The target is peptidylprolyl isomerase from Hypocreales, possibly one domain of it: MGVTKTTHTAGNGAQPSNGDTVTIEYTGYLKDPSKPNNKGDKFDSSVGRGDFVVKIGVGQVIKGWDEGVTKMKVGEKATLDISSDYGYGAKGFPGHIPPNSDLIFDVELKNVKK
The starting binder is an antibody Fv, heavy chain (HC) then light chain (LC), each numbered sequentially from its own first residue: VH: DVQLQESGPSLVKPSQTLSLTCSVTGDSVNIGLWSWIRKFPGNRLEYMGYVLNFHTRYYNPSLKSRISITRDTSKNQYYLDLNSVTTEDTATYYCANSHWDYWGQGTLVTVSA VL: DIVLTQSPATLSVTPGNSVSLSCRASQSVSNYLHWYQQKSHESPRLLIKAVSTLESGIPSRFSGSGSGTDFTLSINSVETEDFGMYFCQQITPDSVTFGGGTKLEIK

The predicted pose of the binder on its target:
């Protein structure tokens, strides 16, 4: 259980370290093995809303992001397959993310700053 | 152990924007659902809206043209802005976490000339 | 969008008796139906989540039931500490609303 990164476009820029500020474009889905690419319902996206800027590797995002994104390079586009214990856990969020949901994120790492 | 605390003005004039801050400890505002709720005189509760994760928002349709809920990822705070207030917006304002098991203590905001 | 109608608006009860509080939804809702107690000068307190799941620390005299559009909060053998306001709340992806409340008061 954890996070598996599948790279679609290789990056050639910087790789973030813990505590660095990253700029991410993403779309998050509930994992549904009955659907193409295991992508069930979309629950969040930055597309059309501005990129997400956050410190990575320090618990300000879910564990699957902290571990998955720190293995990316600027310019990389990847899919993160995240088990529920690296996501929102047994509680989930009523009405949006069921308990024990595995997640699929498509992510692009656009920038890293120290 | 999650703690939430509302802060902001206790008195706002009609037609102004009401701006409130929720400061959170014990959890990250970047993860999950974070709510604003208000209680009117007469003990009615109104769910105002939430932010979910990074970009998803829900706003009560009765407020949709006047309300904005935003966050600051670096300060672990999220915010309520309610535009063009009237005396009918006088209420106690609460912030609450993803599962509504932790609430702030509430802040009374009075709208009067 | 989804209206929750709570009845009665006020319920007077002698301590020791049991009561049921009604919450009716204008359309079918999921199992994300919560119940809250609010006493004067306090924040709301979550009692029951997901129709029937008792929140940690809530006395077992509280229970919830229902489905679809009709939901009930039951209090077996009301105690003096139980008087106050009670609210139901529904959560769907497109809507979060509270009911109008029921005031439980001493008879």
């Amino acid at each position: 259980m954890g996070v598996t990164k599948t790279t679609h476009t290789a990056g050639n820029g910087a790789q973030p370290s813990n505590g660095d500020t990253v700029t991410i474009e993403y779309t998050g889905y509930l994992k549904d093995p009955s659907k193409p690419n295991n992508k069930g319902d979309k629950f969040d996206s930055s597309v059309g809303r501005g990129d997400f800027v956050v410190k990575i590797g320090v618990g300000q995002v879910i564990k699957g992001w902290d571990e998955g994104v720190t293995k990316m390079k600027v310019g990389e586009k990847a899919t993160l397959d995240i088990s529920s214990d690296y996501g929102y856990g047994a509680k989930g969020f009523p009405g949006h993310i069921p308990p024990n949901s595995d997640l699929i994120f498509d992510v692009e790492l656009k920038n890293v700053k120290k | 152990d999650v703690q939430l605390q509302e802060s902001g003005p206790s008195l706002v004039k009609p037609s102004q924007t009401l701006s409130l801050t929720c400061s959170v400890t014990g959890d990250s505002v970047n993860i999950g659902l974070w709510s604003w709720i208000r209680k009117f005189p007469g003990n009615r509760l109104e769910y105002m809206g939430y932010v979910l994760n990074f970009h998803t928002r829900y706003y009560n349709p009765s407020l949709k043209s006047r309300i904005s809920i935003t966050r600051d990822t670096s300060k672990n705070q999220y915010y309520l802005d309610l535009n063009s207030v009237t005396t009918e917006d006088t209420a106690t304002y609460y912030c609450a976490n993803s599962h509504w098991d932790y609430w702030g203590q509430g802040t009374l905001v009075t709208v009067s000339a | 969008d989804i209206v929750l109608t709570q009845s009665p608006a006020t319920l007077s009860v002698t301590p020791g008796n049991s009561v049921s509080l009604s919450c009716r939804a204008s359309q079918s809702v999921s199992n994300y139906l919560h119940w809250y107690q609010q006493k004067s000068h306090e924040s709301p307190r979550l009692l029951i989540k997901a129709v029937s799941t008792l929140e940690s620390g809530i006395p077992s005299r509280f229970s919830g039931s229902g489905s679809g559009t009709d939901f009930t909060l039951s209090i077996n053998s009301v105690e003096t500490e139980d008087f106050g306001m009670y609210f139901c709340q529904q959560i769907t992806p497109d809507s979060v609303t509270f009911g109008g409340g029921t005031k439980l008061e001493i008879k």
Every structure and every verdict here is a prediction model's reading of the interface, not a laboratory measurement.

Q: The first step puts three mutations into the heavy chain: I31→V in CDR-H1, with Y50→K and N53→Q in CDR-H2. What happens?

A: The trio comes out behind in the prediction, so the parent sequence stays. HC I31 lies against Q60, V61, I62 and Y88 of the target (residues without a chain label are the target's), while V31 only grazes G59 and Q60. HC Y50 contacts and hydrogen-bonds H96; K50 finds no lasting partner. Q53 keeps N53's contact and hydrogen bond with Y88, so nothing there looks amiss. The combined loss of contact is a plausible reason, but the step cannot assign blame.

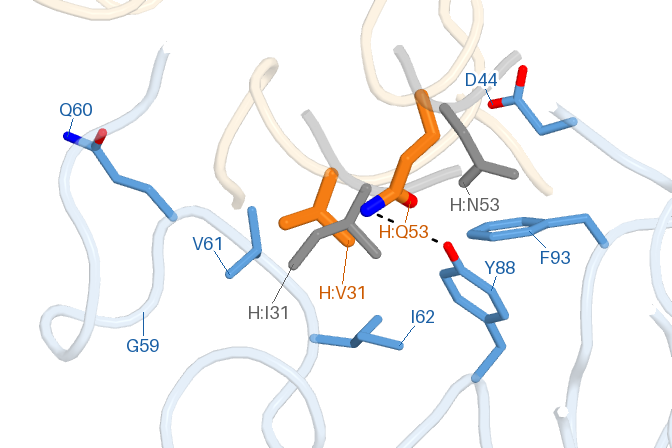
HC N53→Q and I31→V near target residues D44, Q60, V61, I62 and Y88, with the old side chains gray, the new ones orange and the target blue. In every panel, a dashed line is a polar contact in that particular model; the description keeps to bonds found in a majority of the models.

Q: What if HC N30→R in CDR-H1, HC S98→G in CDR-H3 and LC I91→T in CDR-L3 go in together?

A: They are expected to reduce affinity, and the parent sequence is kept. The side chain of HC N30 hydrogen-bonds to the backbone of Q60; R30 rests against Q60 without that bond. HC S98 sits on F93, which G98 scarcely meets, perhaps because glycine has no side chain to offer. LC T91 still touches P94, as I91 does. Away from the mutations, HC S28 loses its contact and hydrogen bond with Q60.

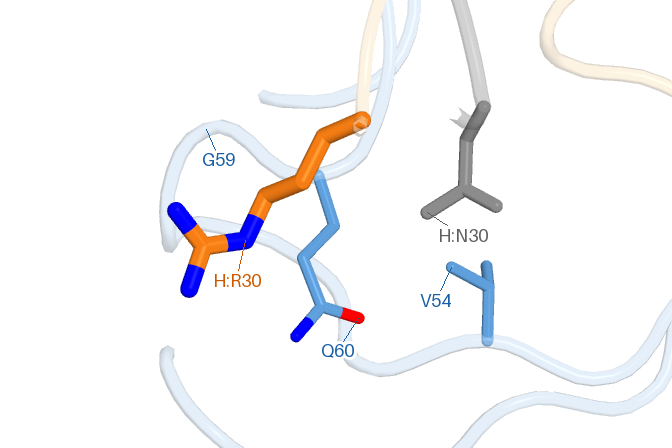
HC N30→R beside target residues V54, G59 and Q60.

Q: Now consider HC I31→L in CDR-H1, with Y50→F and F54→M in CDR-H2. Do these near relatives serve as well?

A: The combination is predicted to be harmful, and the parent sequence stands. L31 keeps I62 and Y88 but gives up Q60 and V61. F50 loses Y50's contact and hydrogen bond with H96. M54 still meets Y26, F52 and W65, and its backbone still bonds to D44, but V61 drops away. One inference is that methionine, lacking an aromatic ring, fills this greasy site less well than phenylalanine.

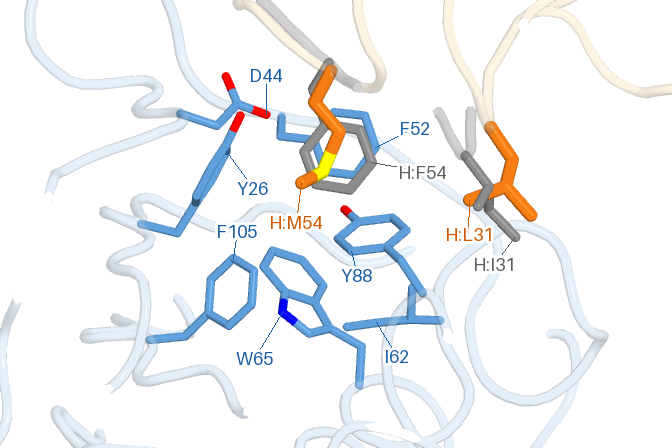
HC F54→M and I31→L among target residues Y26, F52, I62, W65 and Y88.

Q: HC S28→L in CDR-H1 joins two light-chain mutations, Y32→F in CDR-L1 and I91→Y in CDR-L3. Better or worse?

A: Worse: the set comes out behind in the prediction and is not carried forward. HC S28 touches Q60 and hydrogen-bonds to its backbone, whereas L28 merely skims G59. Leucine's side chain cannot hydrogen-bond, which may matter here. LC F32 loses Y32's contact with P94 and G95, while LC Y91 still rests on P94 just as I91 does.

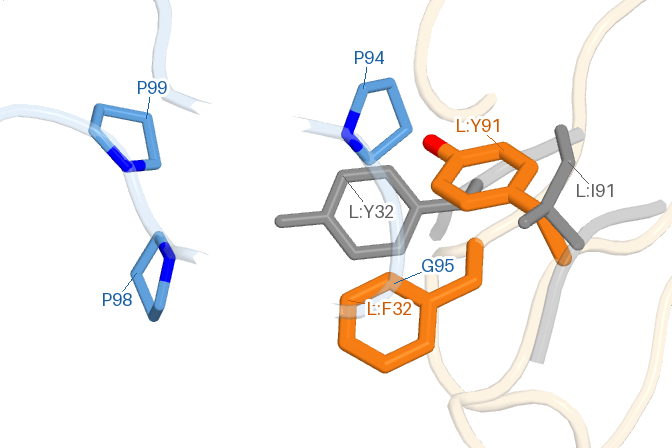
LC Y32→F and I91→Y near target residues P94, G95, P98 and P99.

Q: What does the model make of HC G32→S in CDR-H1, HC S98→F in CDR-H3 and LC P93→K in CDR-L3?

A: It predicts them to be strongly damaging, so the parent sequence is unchanged. Beforehand, HC S98 sits on F93, HC G32 only brushes Y88 and F93, and LC P93 only brushes G95 and H96. Afterwards the model cannot place the binder reliably, so there are no new contacts to explain the drop. Phenylalanine's bulk in place of a small serine is one possible cause.

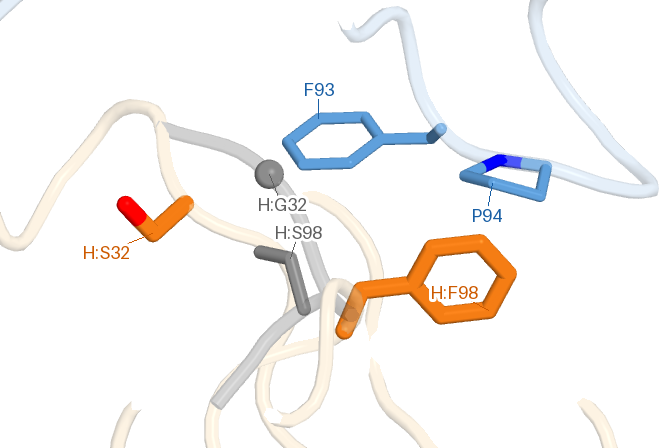
HC S98→F and G32→S beside target residues F93 and P94.

Q: Two CDR-H2 mutations, HC L52→F and F54→Y, are paired with LC Y32→D in CDR-L1. How does this set fare?

A: It comes out ahead in the prediction and becomes the parent sequence. L52 touches only H96; F52 reaches F43, F93, H96 and I97, presumably because its ring is larger. Y54 keeps all of F54's contacts with Y26, F52, V61 and W65, along with the backbone bond to D44. LC D32 retains P94 but not G95, and HC H99 lets go of P94. The gain belongs to the set, though position 52 shows the clearest growth in contact.

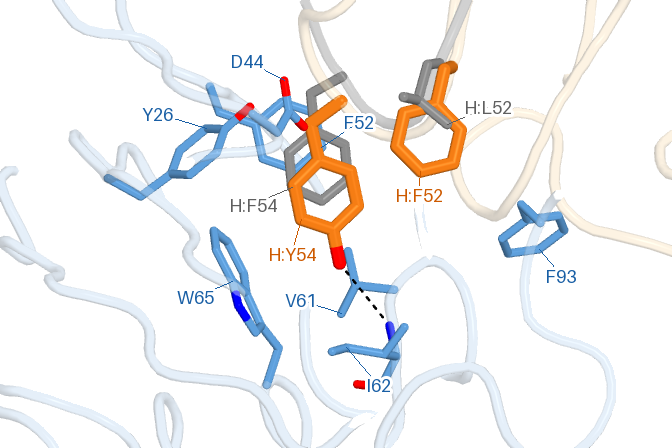
HC F54→Y and L52→F among target residues Y26, F52, V61, W65 and F93.

Q: What follows from HC N53→T in CDR-H2 with LC P93→R in CDR-L3?

A: The pair is expected to enhance affinity, and both mutations are carried forward. N53 hydrogen-bonds D44 and Y88 and touches Y88; T53 touches D44 and keeps the bond to Y88. LC P93 hardly meets G95, but R93 forms a salt bridge with D41. Opposite charges attract, a likely source of help, although HC H55 loses a backbone bond to R49.

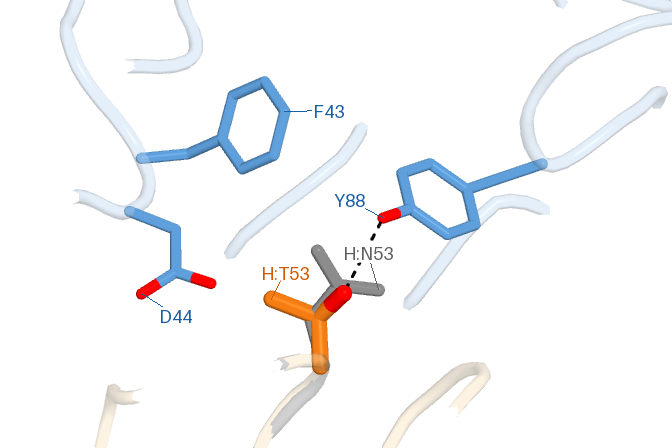
HC N53→T beside target residues F43, D44 and Y88.

Q: Suppose HC T53 goes back to N, while HC H99→N in CDR-H3 and LC R93→K in CDR-L3 are added. Is anything lost?

A: Yes, the step is predicted to be harmful, and the parent sequence remains. N53 recovers its bonds to D44 and Y88. H99, however, contacts K91 and F93 and hydrogen-bonds to the backbone of G92, while N99 only grazes K91 and P94; the missing aromatic ring may be part of the reason. LC K93 keeps the positive charge, yet its salt bridge with D41 is gone from the model.

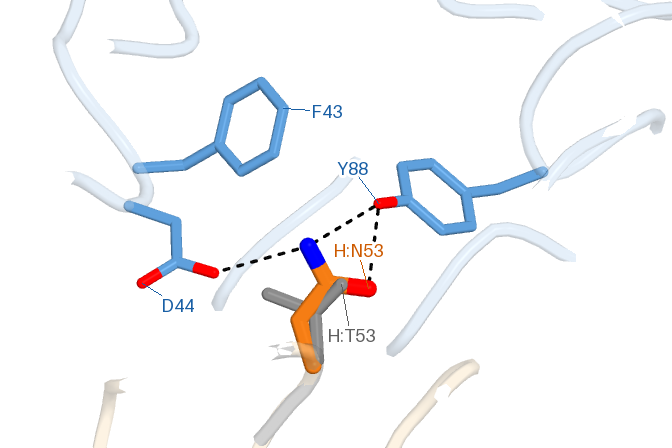
HC T53→N beside target residues F43, D44 and Y88.

Q: Next come HC Y50→S in CDR-H2, HC H99→Y in CDR-H3 and LC V96→I in CDR-L3. Where does the balance fall?

A: The trio is predicted to be advantageous and becomes the parent sequence. S50 surrenders Y50's contact and hydrogen bond with H96, but HC L33 and Y58 now cover H96. Y99 keeps K91, F93 and the bond to G92's backbone, and adds P94, plausibly through its larger ring. HC Y54 also gains a side-chain bond to the backbone of I62. LC position 96 has no lasting contact before or after.

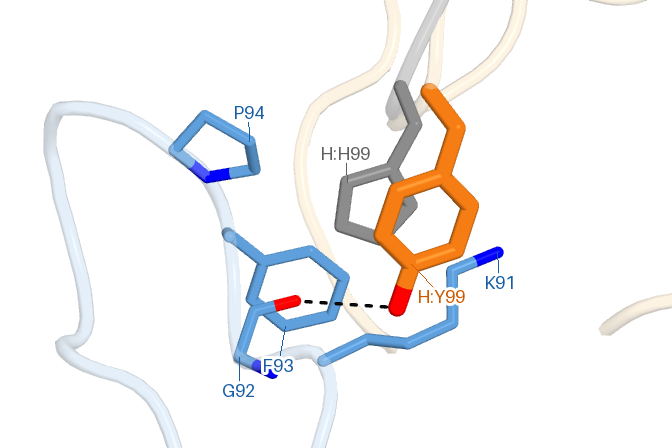
HC H99→Y among target residues K91, G92, F93 and P94.

Q: Neighbors in CDR-H1 change together, HC N30→L and I31→N, alongside LC D94→Y in CDR-L3. Does the loop tolerate this?

A: It does more than that: the set comes out ahead in the prediction and is carried forward. N30 touches F52 and hydrogen-bonds to Q60's backbone; L30 touches F52 and Q60. I31 gives up its contacts with Q60, V61, I62 and Y88, and N31 takes over the bond to Q60's backbone. The inference is a useful swap of greasy and polar roles. HC S28 loses Q60, but LC R93 gains H96 and HC T56 gains a bond to R49. LC Y94, like D94, makes no lasting contact.

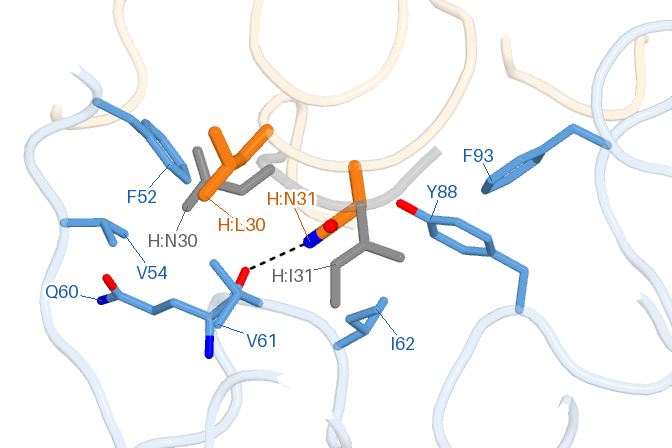
HC I31→N and N30→L near target residues F52, Q60, V61, I62 and Y88.

Q: What about HC G32→P in CDR-H1, F52→I in CDR-H2 and Y99→W in CDR-H3?

A: Together they are expected to reduce affinity severely, so the parent sequence holds. P32 actually gains contact with Y88 and F93. I52 keeps H96 but loses F43, F93 and I97, perhaps because it is smaller than phenylalanine. W99 covers K91, G92, F93 and P94 yet loses the hydrogen bond to G92's backbone. HC N31 also loses its bond to Q60.

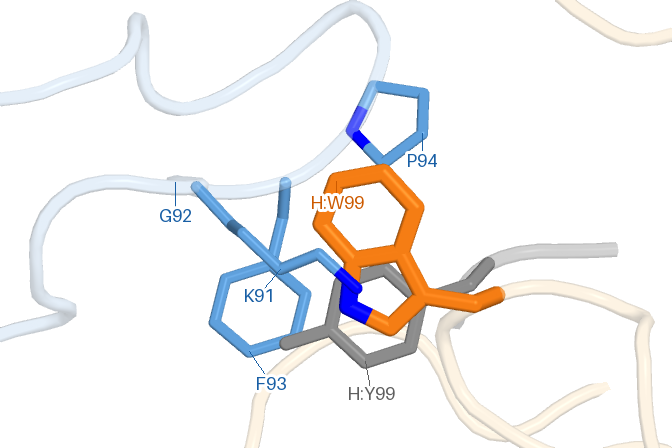
HC Y99→W among target residues K91, G92, F93 and P94.

Q: Two CDR-H2 positions change at once, HC Y54→K and T56→I. What does the model say?

A: The pair falls far behind in the prediction, and the parent sequence is retained. Y54 touches Y26, F52, V61 and W65 and bonds to D44 and I62; K54 keeps only F52. A charged side chain is probably a poor match for such greasy surroundings. T56 hydrogen-bonds to F43's backbone, D44 and R49, while I56 is left with simple contact to D44.

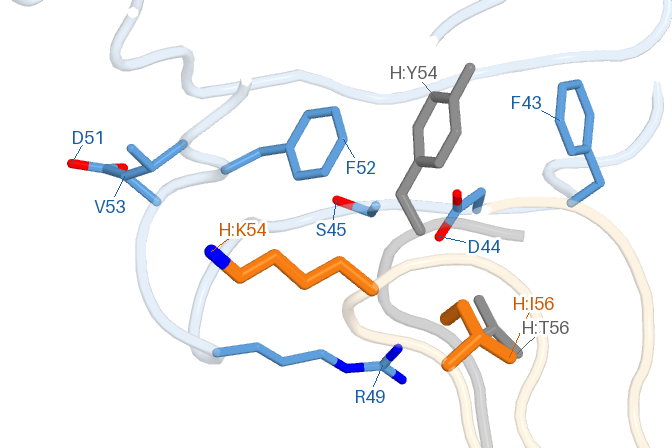
HC Y54→K and T56→I near target residues F43, D44, R49 and F52.

Q: Can HC S98→T and Y99→L in CDR-H3 be combined with LC R93→K in CDR-L3?

A: Not according to the model, which predicts a strongly damaging result; the parent sequence stays. T98 loses S98's contact with F93. L99 keeps F93 and P94 but loses K91 and the bond to G92's backbone, which leucine's nonpolar side chain cannot make. LC R93 has a salt bridge with D41 and several contacts around G95 and H96, of which K93 retains only glancing touches.

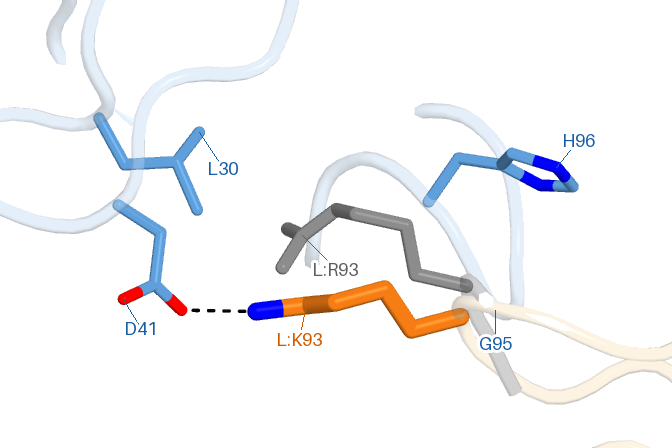
LC R93→K beside target residues L30, D41, G95 and H96.

Q: How do HC L33→P in CDR-H1, F52→L in CDR-H2 and Y99→W in CDR-H3 fare as a group?

A: They are predicted to be very harmful, leaving the parent sequence in place. P33 shifts contact from H96 to F93. L52 retains H96 but not F43, F93 or I97, consistent with its smaller size. W99 touches K91, G92 and P94, but loses F93 and the bond to G92's backbone. HC T53 gains a bond to D44, which evidently does not make up the difference.

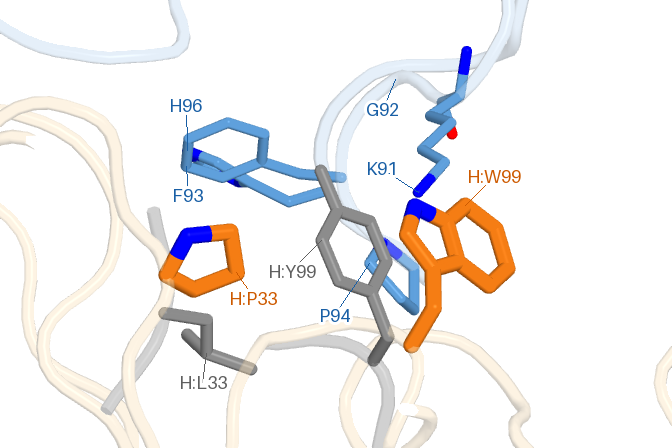
HC Y99→W and L33→P near target residues K91, F93, P94 and H96.

Q: What is the effect of HC L30→T in CDR-H1 with T56→K in CDR-H2?

A: Affinity is expected to drop sharply, and the parent sequence is kept. T30 holds on to Q60 but loses F52. K56 keeps its backbone bond to D44 and touches that residue, yet loses T56's side-chain bonds to F43's backbone, D44 and R49. It also places a positive charge close to positively charged R49, a likely source of repulsion.

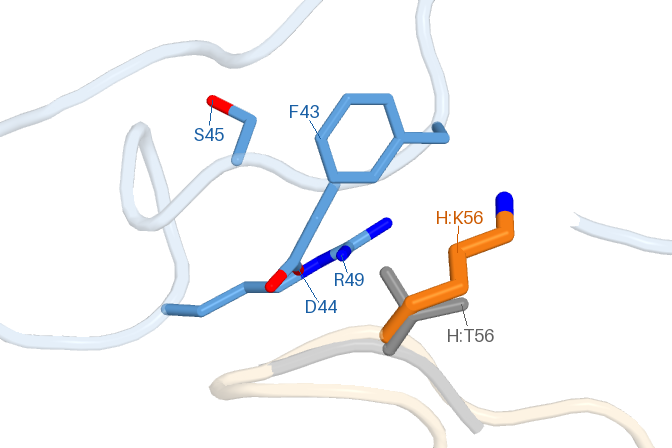
HC T56→K beside target residues F43, D44, S45 and R49.

Q: HC L33→H in CDR-H1 and Y54→V in CDR-H2 now meet LC R93→K in CDR-L3. What is the verdict?

A: The set comes out far behind in the prediction, and the parent sequence is unchanged. The parent relies on L33 against H96, Y54 among Y26, F52, V61 and W65, and LC R93 paired with D41. The model gives no trustworthy placement for the mutant, so its contacts cannot explain the result. Valine's smaller, ringless side chain at position 54 is a reasonable suspect, no more.

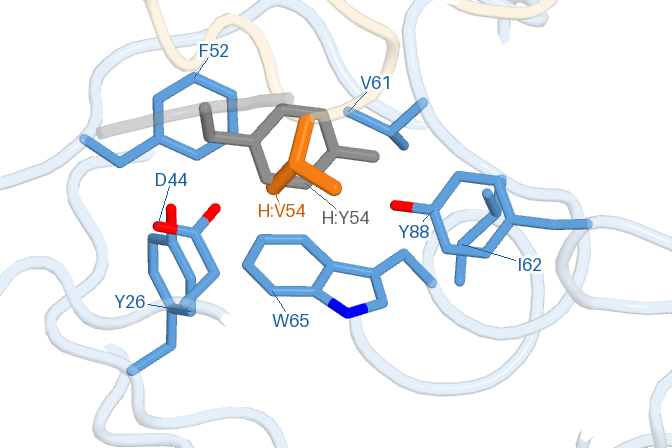
HC Y54→V among target residues Y26, D44, F52, V61 and W65.

Q: Finally, HC F52→I in CDR-H2 is tried with LC D32→V in CDR-L1 and R93→Y in CDR-L3. Does it hold up?

A: No, the trio is predicted to be severely damaging and is dropped. I52 just brushes D44 and H96. LC D32 touches P94 and G95 and hydrogen-bonds to G95's backbone; V32 keeps only P94. LC Y93 bonds to K42's backbone and keeps the backbone pairing with G95, but the salt bridge with D41 disappears, as expected without a positive charge.

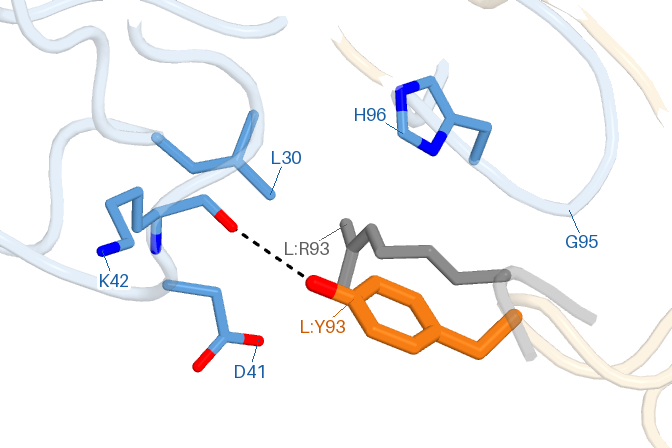
LC R93→Y beside target residues D41, K42, G95 and H96.

The overall best is the parent sequence left standing, the one completed by HC L30, HC N31 and LC Y94; it is predicted to be far better than the start: VH: DVQLQESGPSLVKPSQTLSLTCSVTGDSVLNGLWSWIRKFPGNRLEYMGSVFTYHTRYYNPSLKSRISITRDTSKNQYYLDLNSVTTEDTATYYCANSYWDYWGQGTLVTVSA VL: DIVLTQSPATLSVTPGNSVSLSCRASQSVSNDLHWYQQKSHESPRLLIKAVSTLESGIPSRFSGSGSGTDFTLSINSVETEDFGMYFCQQITRYSITFGGGTKLEIK

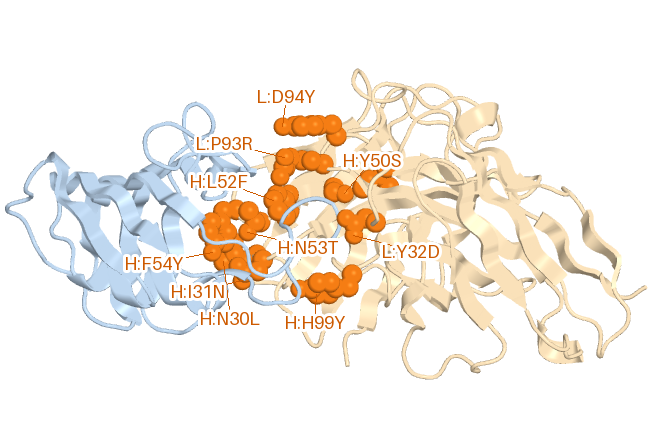
The whole final complex, target pale blue and binder pale orange, with side chains that differ from the start as orange spheres.

Q: What, then, does this target want from a binder?

A: The predictions favor aromatic side chains at three heavy-chain positions. HC 54 sits among Y26, F52, V61 and W65, where tyrosine serves and methionine, lysine and valine all appear in losing sets. HC 52 favors phenylalanine, which spans F43, F93, H96 and I97; isoleucine and leucine shrink that contact. HC 99 favors tyrosine, which joins contact with K91, F93 and P94 to a bond with G92's backbone; asparagine, leucine and tryptophan all lose that bond.

Around these, small polar residues look useful: threonine at HC 53 and 56, near D44, and serine at HC 98, against F93. In CDR-H1, leucine at 30 with asparagine at 31 is the favored pairing, and replacements at G32 and L33 are best avoided. On the light chain, arginine at 93 suits acidic D41 better than lysine or tyrosine, and aspartate at 32 accompanies gains where phenylalanine and valine accompany losses. HC Y50 seems dispensable once other residues cover H96.

What to avoid is lost ring contact at HC 52 and 54, a positive charge at HC 56 near R49, and bulk at HC 98. Since every step mixes mutations, these are leanings of the predictions, not isolated effects.